# A nanobody against a SnoaL-like protein

The target was a SnoaL-like domain-containing protein from Streptosporangiales: MKEHMMSREVAKEPRDLSRLFFERVNAGDVGGVVELFEPDAVSRFPDGTLAVGHDQLRAAFEELVASGVEFSAVDDRPSLVNGDLAMTSRHLPIGDVPVEVARRQADGSWRWVLDWANVLTS

The starting binder was a nanobody of 126 residues: QVQLQESGGGLVMTGGSLRLSCAVSGRIPDSTVMAWFRQAPGKEREFVSGMKWGGDPAYSADSVKDRFTISRDKTKNTVYLQMNSLKPEDTAVYYCAALTGKFREFFSSPKAYDYWGQGTQVTVSS

The predicted pose of the binder on its target:
């Protein structure tokens, strides 16, 4: 398959980010998952460890994809948007509350810049 | 390394109760999801109930949410599943599992879990 035939949908709205995340995890597309984040994005995982930047995020997502998990995307809570910044979140039944900050890119698409996997952890 | 060993399965009449135990060896971070799954003959392994080792909240599949309760006792390093009002369709091998990974969004998927017990048979007769 030629590379130009594999161009990816961009997140047109902040809420597209979680849908694309789950779709790309299901497809095993680690590069596509990483592209949902800005190059210097920071994720804080439930155990308190950090992934800073694409190299560390890629390592975490390679691990996730290798596990073979699958699921359908779920609806997020409504996004909170102010200009070029948005807050996205969801409430997991197990009690975790992931919260992310997304930023509008020059092409109008959105990428995550901060990801706090469970804001209820100390 | 985490090791999990279930006990407490057996034969029980419809309407009866049973409590499963899962002995946990090793240190468990509070962020770990502890869960029960079950697998009936010819069916896929399915999520039953889960909670974080650190505590609240517990979450149970719709088919059991009014009848089954997960709990844990940190001093005994044990996870429990209290099963009440048992029905023949609850007949299955029940598995204890631990999710130590970074992605809690997948807690209902068996593939997200790093550690598994050997299972204990529960048989509900009419």
């Amino acid at each position: 398959m030629k590379e130009h035939m594999m161009s990816r949908e961009v997140a047109k709205e902040p809420r597209d980010l979680s849908r694309l995340f789950f779709e790309r995890v299901n497809a095993g597309d680690v590069g596509g998952v990483v592209e949902l984040f800005e190059p210097d994005a920071v994720s804080r995982f439930p155990d308190g460890t950090l992934a800073v930047g694409h190299d560390q995020l890629r390592a975490a997502f390679e691990e996730l994809v290798a596990s073979g998990v699958e699921f359908s995307a779920v609806d997020d809570r409504p996004s909170l948007v102010n200009g070029d910044l948005a807050m996205t979140s969801r409430h997991l039944p197990i009690g975790d509350v992931p919260v992310e900050v997304a930023r509008r890119q020059a092409d109008g698409s959105w990428r995550w810049v901060l990801d706090w996997a469970n804001v209820l952890t100390s | 390394q985490v090791q999990l060993q279930e006990s407490g399965g057996g034969l029980v009449m419809t309407g009866g109760s049973l409590r499963l135990s899962c002995a946990v060896s090793g240190r468990i971070p509070d962020s770990t999801v502890m869960a029960w799954f079950r697998q009936a003959p010819g069916k896929e392994r399915e999520f039953v109930s889960g909670m974080k080792w650190g505590g609240d909240p517990a979450y149970s599949a719709d088919s059991v949410k009014d009848r089954f309760t997960i709990s844990r006792d940190k001093t005994k390093n044990t996870v429990y599943l209290q099963m009440n009002s048992l029905k023949p369709e609850d007949t299955a091998v029940y598995y204890c599992a631990a999710l130590t990974g970074k992605f809690r969004e997948f807690f209902s998927s068996p593939k997200a879990y790093d550690y598994w017990g050997q299972g204990t048979q529960v048989t509900v007769s009419s």

The site combined a hydrophobic patch, including target Phe22, Phe45 and Leu64, with three loop segments: Pro46 to Asp47, Gly68 to Phe71, and Arg90 to Asp96. The binder's CDR3 covered the patch, while CDR1 and CDR2 lay against the loops. Numbering runs sequentially along each chain and follows no antibody scheme.

All structures and effects described here are predictions from a structural model and remain unverified by experiment. Each trial was compared with the parent sequence, meaning the best design up to that point.

## CDR3 across the hydrophobic patch

The first trial changed binder Lys102 to Val, Phe103 to Ile and Glu105 to Phe. Lys102 had touched target Phe45; Phe103, target Phe45, Ala60, Phe61 and Leu64; and Glu105, target Phe22 and Leu92. Modeling suggested that the binder lost much of its affinity. No reliable pose emerged, so no swap could be singled out.

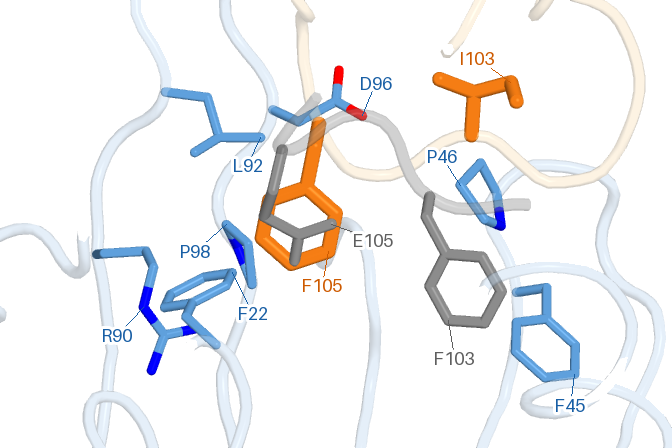
Glu105 to Phe and Phe103 to Ile, overlaid on the parent's pose near target Phe22, Phe45 and Leu92, with old side chains gray, new ones orange and target residues blue. These views use one predicted model apiece and draw its polar contacts as dashes; the discussion ignores those that don't recur across predictions.

Next, Phe103 alone was changed to Met, replacing the ring that rested on target Phe45, Ala60, Phe61 and Leu64. The swap was predicted to be highly unfavorable for binding. Met kept only Leu64 and added target Ser67, while binder Arg104 formed a salt bridge with target Asp96. In this setting, a flexible chain probably replaced the aromatic packing poorly.

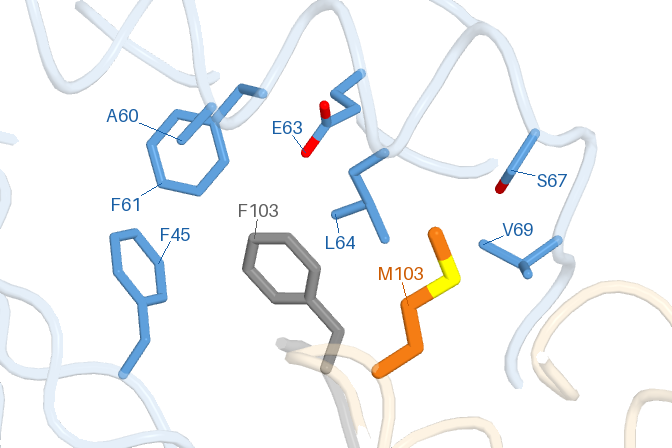
Phe103 to Met, with target Phe45, Phe61, Leu64 and Ser67.

The third trial changed Arg104 to Ser, Phe107 to Ser and Lys111 to Gly. These had touched, respectively, target Pro46 and Asp96, Pro93 and Ile94, and Gly68 and Val69. The computed outcome was a greatly destabilized complex. The binder could not be placed with confidence, perhaps because three large side chains had gone at once.

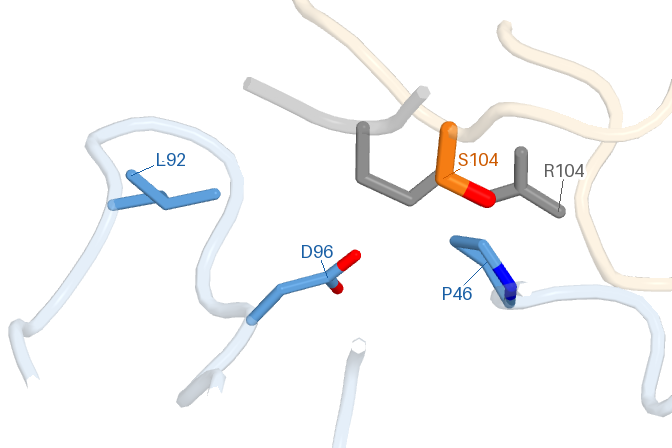
Arg104 to Ser, with target Pro46, Leu92 and Asp96.

Ser31 to Thr, Gly55 to Ser and Arg104 to Tyr followed. Ser31 had touched target Pro46, Gly55 nothing consistently, and Arg104 target Pro46 and Asp96. With these swaps, the modeled binder gripped the target less well. Thr31 kept its contact and Ser55 made none. Tyr104 lay against target Pro46 and Ile94, and may have crowded out binder Val33 and Pro57, both of which lost Ile94.

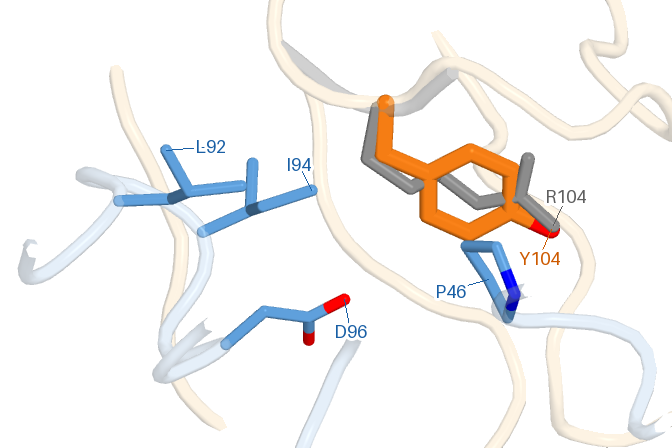
Arg104 to Tyr, with target Pro46, Ile94 and Asp96.

## The CDR3 rings and their neighbors

Phe106, nestled among target Phe22, Val25, Leu64, Val69 and Phe71, was changed to Tyr. Binding was expected to be stronger than the parent's, and the variant became the parent sequence. Tyr106 gave up Val25 and reached target Glu70. Keeping a ring probably preserved the packing, but no hydrogen bond appeared to explain the gain.

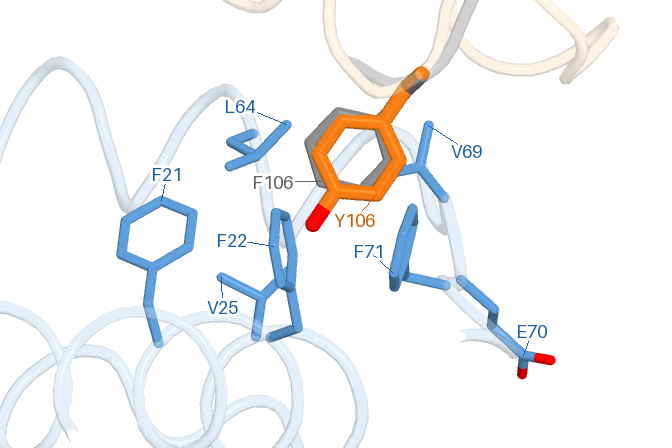
Phe106 to Tyr, with target Phe22, Val25, Val69, Glu70 and Phe71.

The sixth trial changed Lys102 to Leu and Phe103 to Trp, both of which had touched target Phe45, and Lys111, beside target Gly68, to Ser. Modeling indicated a large loss of affinity. Leu102 kept Phe45, Trp103 retained only target Phe61 and Leu64, and Ser111 merely grazed the target. Binder Ser31, Arg104 and Glu105 also lost contacts, suggesting that the swaps together had shifted the fit.

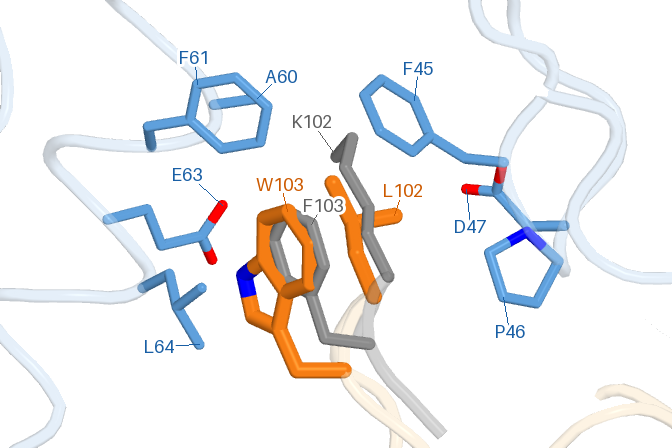
Phe103 to Trp and Lys102 to Leu, with target Phe45, Phe61 and Leu64.

Lys102, lying against target Phe45, was then changed to Ser alone. This was predicted to be unfavorable for binding. Ser still touched Phe45, but binder Phe103 no longer did. The long lysine side chain may have helped seat its neighbor.

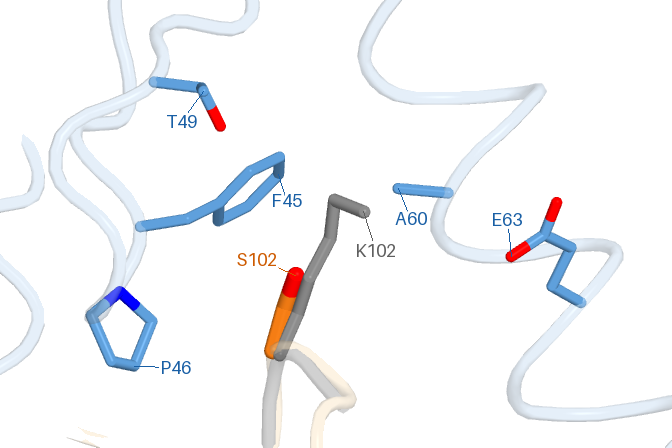
Lys102 to Ser, with target Phe45, Pro46 and Thr49.

The eighth trial changed Asp56 to Arg, Phe103 to Val and Phe107 to Arg. Asp56 had sat near the like charge of target Asp96, Phe103 on the hydrophobic patch, and Phe107 on target Pro93 and Ile94. The swaps were computed to destabilize the complex severely, leaving no dependable pose. Any relief of charge repulsion was probably outweighed by the loss of two rings.

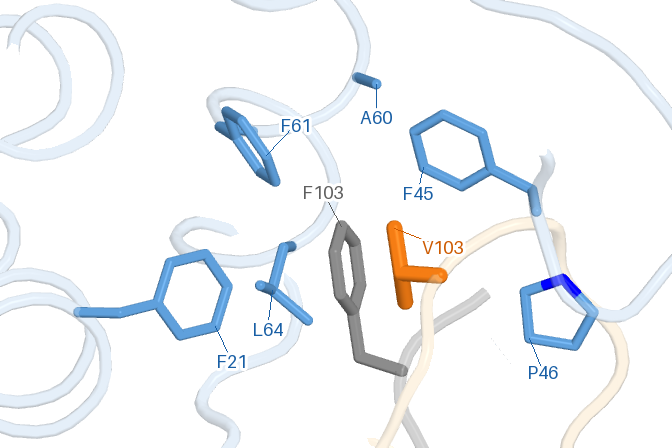
Phe103 to Val, with target Phe45, Ala60, Phe61 and Leu64.

Phe103, still against target Phe45, Ala60, Phe61 and Leu64, was next changed to Asn. The binder was predicted to grip far less well. Its placement was again uncertain, but a small polar amide was probably a poor partner for this nonpolar surface.

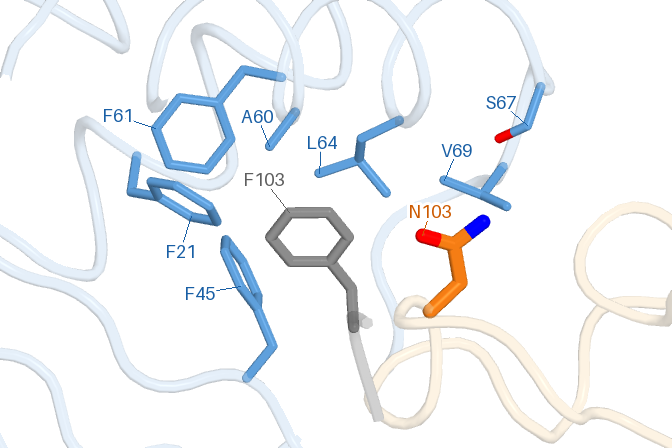
Phe103 to Asn, with target Phe45, Phe61 and Leu64.

The tenth trial combined Phe103 to Asn with Val33 to Ile, Lys52 to Arg and Tyr106 to Phe. Val33 had touched target Ile94, Lys52 had formed a salt bridge with target Asp96, and both rings had covered the patch. Binding was expected to be much weaker than the parent's. Ile33 and Phe106 kept the old contacts, but Asn103 held only target Leu64, and Arg52 traded the salt bridge for a hydrogen bond to the target Ile94 backbone. Asn103, costly on its own, was the likeliest cause.

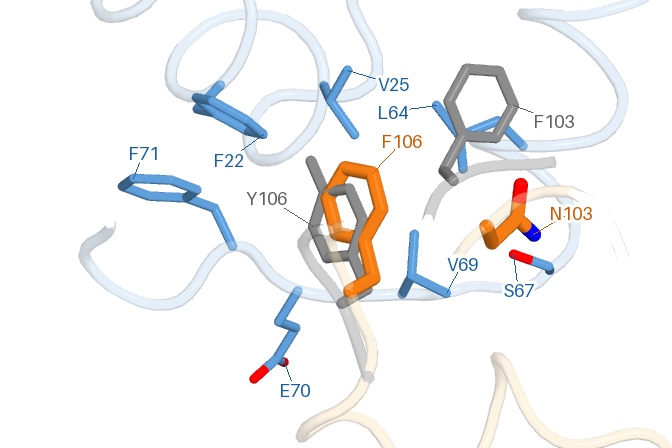
Tyr106 to Phe and Phe103 to Asn, with target Phe22, Leu64, Val69 and Phe71.

## CDR3 beside target Phe71 and Arg90

Glu105, which touched target Phe22 and Leu92 and formed a salt bridge with target Arg90, was changed to Pro. Modeling suggested a steep fall in affinity. Pro touched only target Phe71, and binder Tyr106 lost target Phe22 and Leu64. Proline removed the charge and may also have distorted the loop by restricting its backbone.

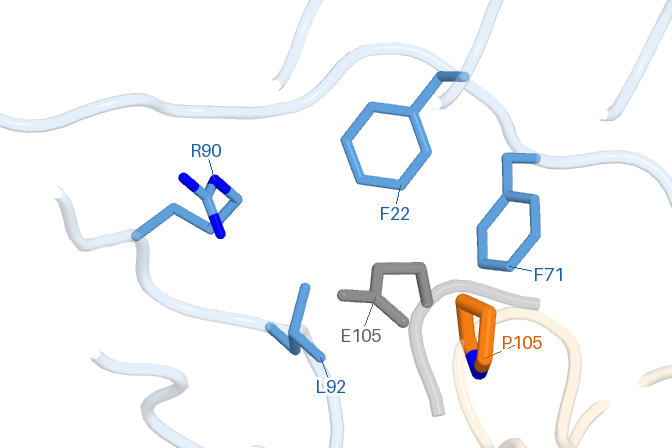
Glu105 to Pro, with target Phe22, Phe71, Arg90 and Leu92.

The twelfth trial changed Tyr106 to Phe, Ser108 to Ile and Ser109 to Gln. Tyr106 had lain among target Phe22, Leu64 and Val69 to Phe71; Ser108 had no steady partner, and Ser109 only brushed Val69. The combination was predicted to be favorable and became the parent sequence. Phe106 kept every contact except Phe22, and Ile108 made no lasting one. Gln109 pressed against Val69 and formed a hydrogen bond to the target Glu70 backbone. Its longer reach plausibly helped, although that swap was never tested alone.

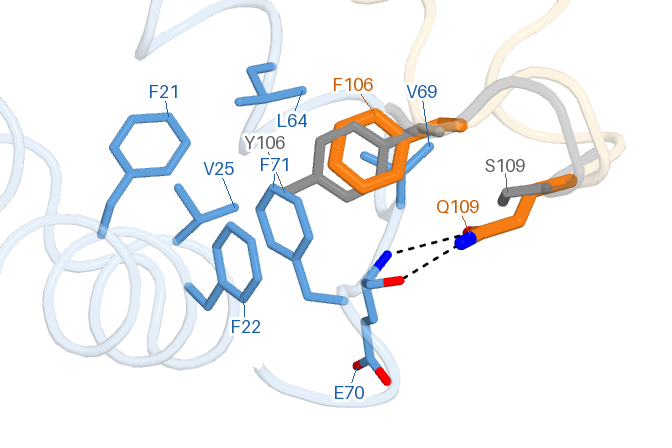
Tyr106 to Phe and Ser109 to Gln, with target Leu64, Val69, Glu70 and Phe71.

Phe103 to Met was then tried in this parent, where the ring still touched target Phe45, Ala60, Phe61 and Leu64. The computed result was a less stable complex. Met lay along target Glu63, Leu64 and Ser67. New salt bridges, from binder Lys102 to target Asp47 and binder Arg104 to target Asp96, apparently did not make up for the lost ring.

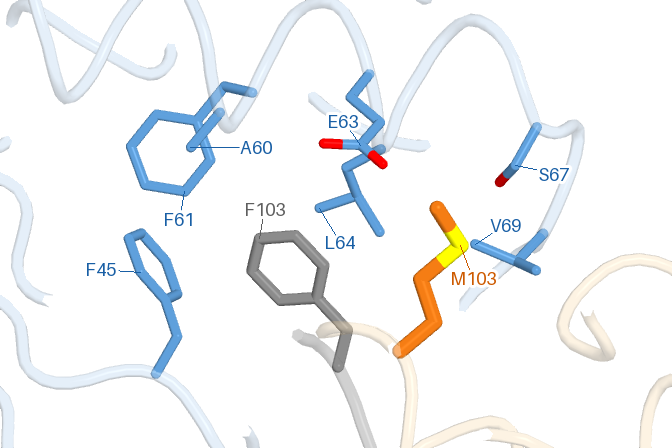
Phe103 to Met, with target Phe45, Glu63, Leu64 and Ser67.

## CDR2 and CDR3 around the target loops

Pro57, resting on target Ile94 and Gly95, was changed to Val. The modeled binder gripped the target about as well as before, and the parent sequence was retained. Val made the same contacts, suggesting that either small nonpolar residue served.

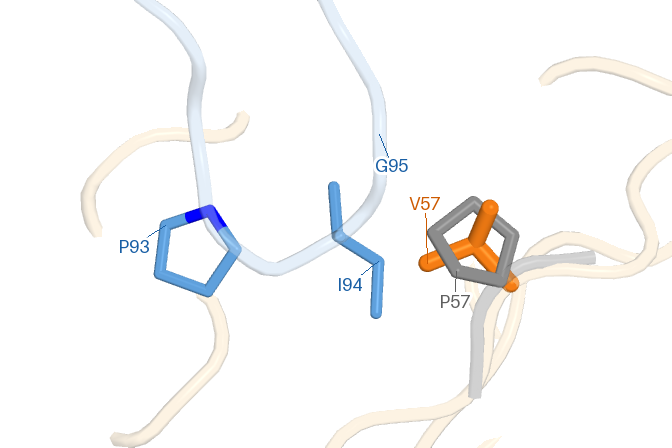
Pro57 to Val, with target Pro93, Ile94 and Gly95.

The fifteenth trial joined Pro57 to Val and Phe103 to Met with Ala58 to Thr and Arg104 to Thr. Pro57 and Phe103 had the contacts just described, Ala58 had no steady partner, and Arg104 touched target Pro46 and Asp96. Binding was expected to be stronger, and all four swaps entered the parent sequence.

Val57 kept its contacts, Thr58 grazed target Pro93, Met103 touched target Leu64 and Ser67, and Thr104 kept Pro46. Binder Lys52 gained target Ile94, and binder Lys102 paired with target Asp47. Since Val57 alone had been neutral and Met103 alone unfavorable, the gain probably depended on one or both threonines, perhaps acting together with those swaps.

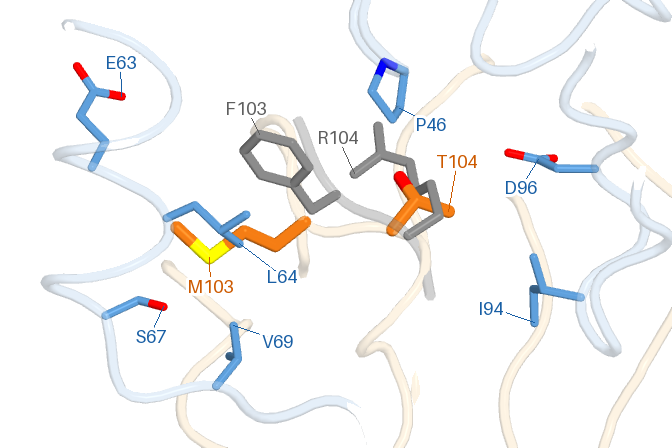
Phe103 to Met and Arg104 to Thr, with target Pro46, Leu64, Ser67 and Asp96.

Next came Ser31 to Asn, Gly50 to Ser, Thr58 to Lys and Glu105 to Gln. The first three had only skimmed the target, whereas Glu105 had paired with target Arg90 and touched Leu92. Modeling suggested that the binder lost affinity. Asn31 formed a hydrogen bond to the target Pro46 backbone, Ser50 still grazed target Ile94, and Lys58 had no steady contact. Gln105 moved to target Phe71, and the missing salt bridge may have contributed to the loss.

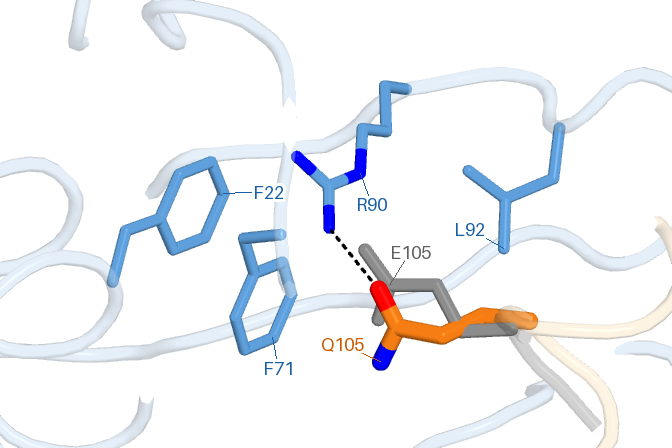
Glu105 to Gln, with target Phe71, Arg90 and Leu92.

The seventeenth trial changed Tyr59 to Phe, Glu105 to Ile, Phe107 to Ile and Ala112 to Gly. Tyr59 had touched target Pro93; Glu105, target Arg90 and Leu92; Phe107, target Pro93 and Ile94; and Ala112, faintly, target Val69. The set was predicted to be highly unfavorable. Phe59 lost its contact, while Ile105 and Ile107 shifted to target Phe71 and Val69, respectively. A backbone hydrogen bond between Gly112 and target Ser67 apparently could not offset the loosened hold on the target's Arg90 to Asp96 loop.

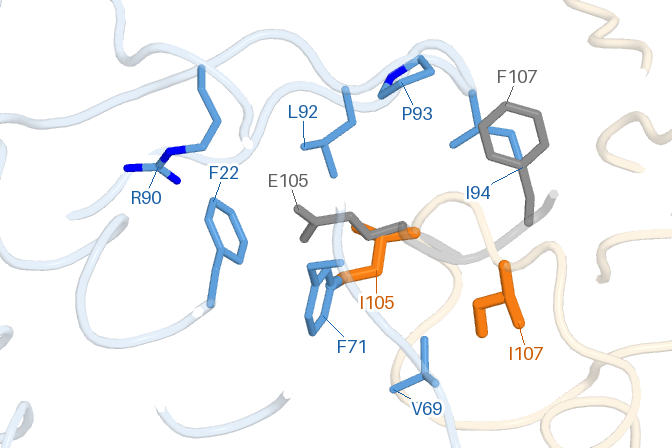
Glu105 to Ile and Phe107 to Ile, with target Val69, Phe71, Arg90, Pro93 and Ile94.

Phe106, against target Leu64, Val69, Glu70 and Phe71, was changed to Leu. The swap was computed to destabilize the complex. Leu kept only Val69 and Phe71, although binder Met103 gained Phe71 and binder Thr104 formed a hydrogen bond to target Asp96. Leucine probably covered too little of the surface that either aromatic ring had spanned.

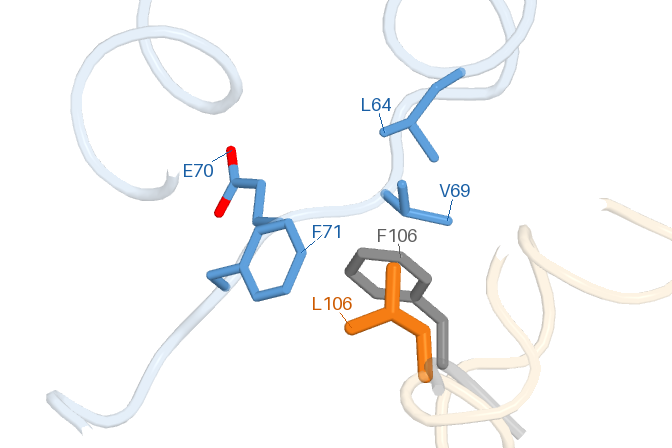
Phe106 to Leu, with target Leu64, Val69, Glu70 and Phe71.

## What the target wants from a binder

The best design came from the fifteenth trial and was predicted to bind far better than the start, with a confidently modeled interface. It carried Val57, Thr58, Met103, Thr104, Ile108 and Gln109.

Its sequence was: QVQLQESGGGLVMTGGSLRLSCAVSGRIPDSTVMAWFRQAPGKEREFVSGMKWGGDVTYSADSVKDRFTISRDKTKNTVYLQMNSLKPEDTAVYYCAALTGKMTEFFIQPKAYDYWGQGTQVTVSS

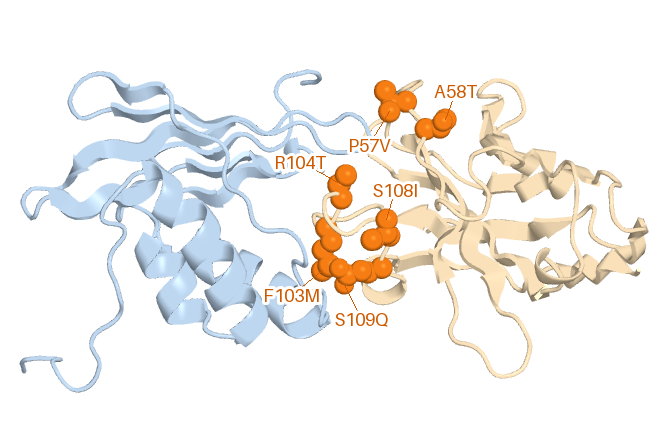
The whole final complex, with the target pale blue, the binder pale orange and side chains that differ from the start as orange spheres.

The predictions favored an aromatic ring at binder position 106, against target Leu64, Val69 and Phe71, and a glutamate at 105, facing target Arg90. Position 103 needed a sizable hydrophobic side chain against target Leu64: Phe, or Met when accompanied by Val57, Thr58 and Thr104. The favored design also covered target Pro93 and Ile94 with binder Val33, Val57, Tyr59 and Phe107, paired binder Lys52 and Lys102 with target Asp96 and Asp47, and reached the target Glu70 backbone with Gln109.

The predictions disfavored Asn at binder position 103, Ser at 102, Leu at 106 and Pro at 105. Every variant that gave up Glu105 or Phe107 also fared worse, although nearly all carried other swaps, so those two residues were best left in place.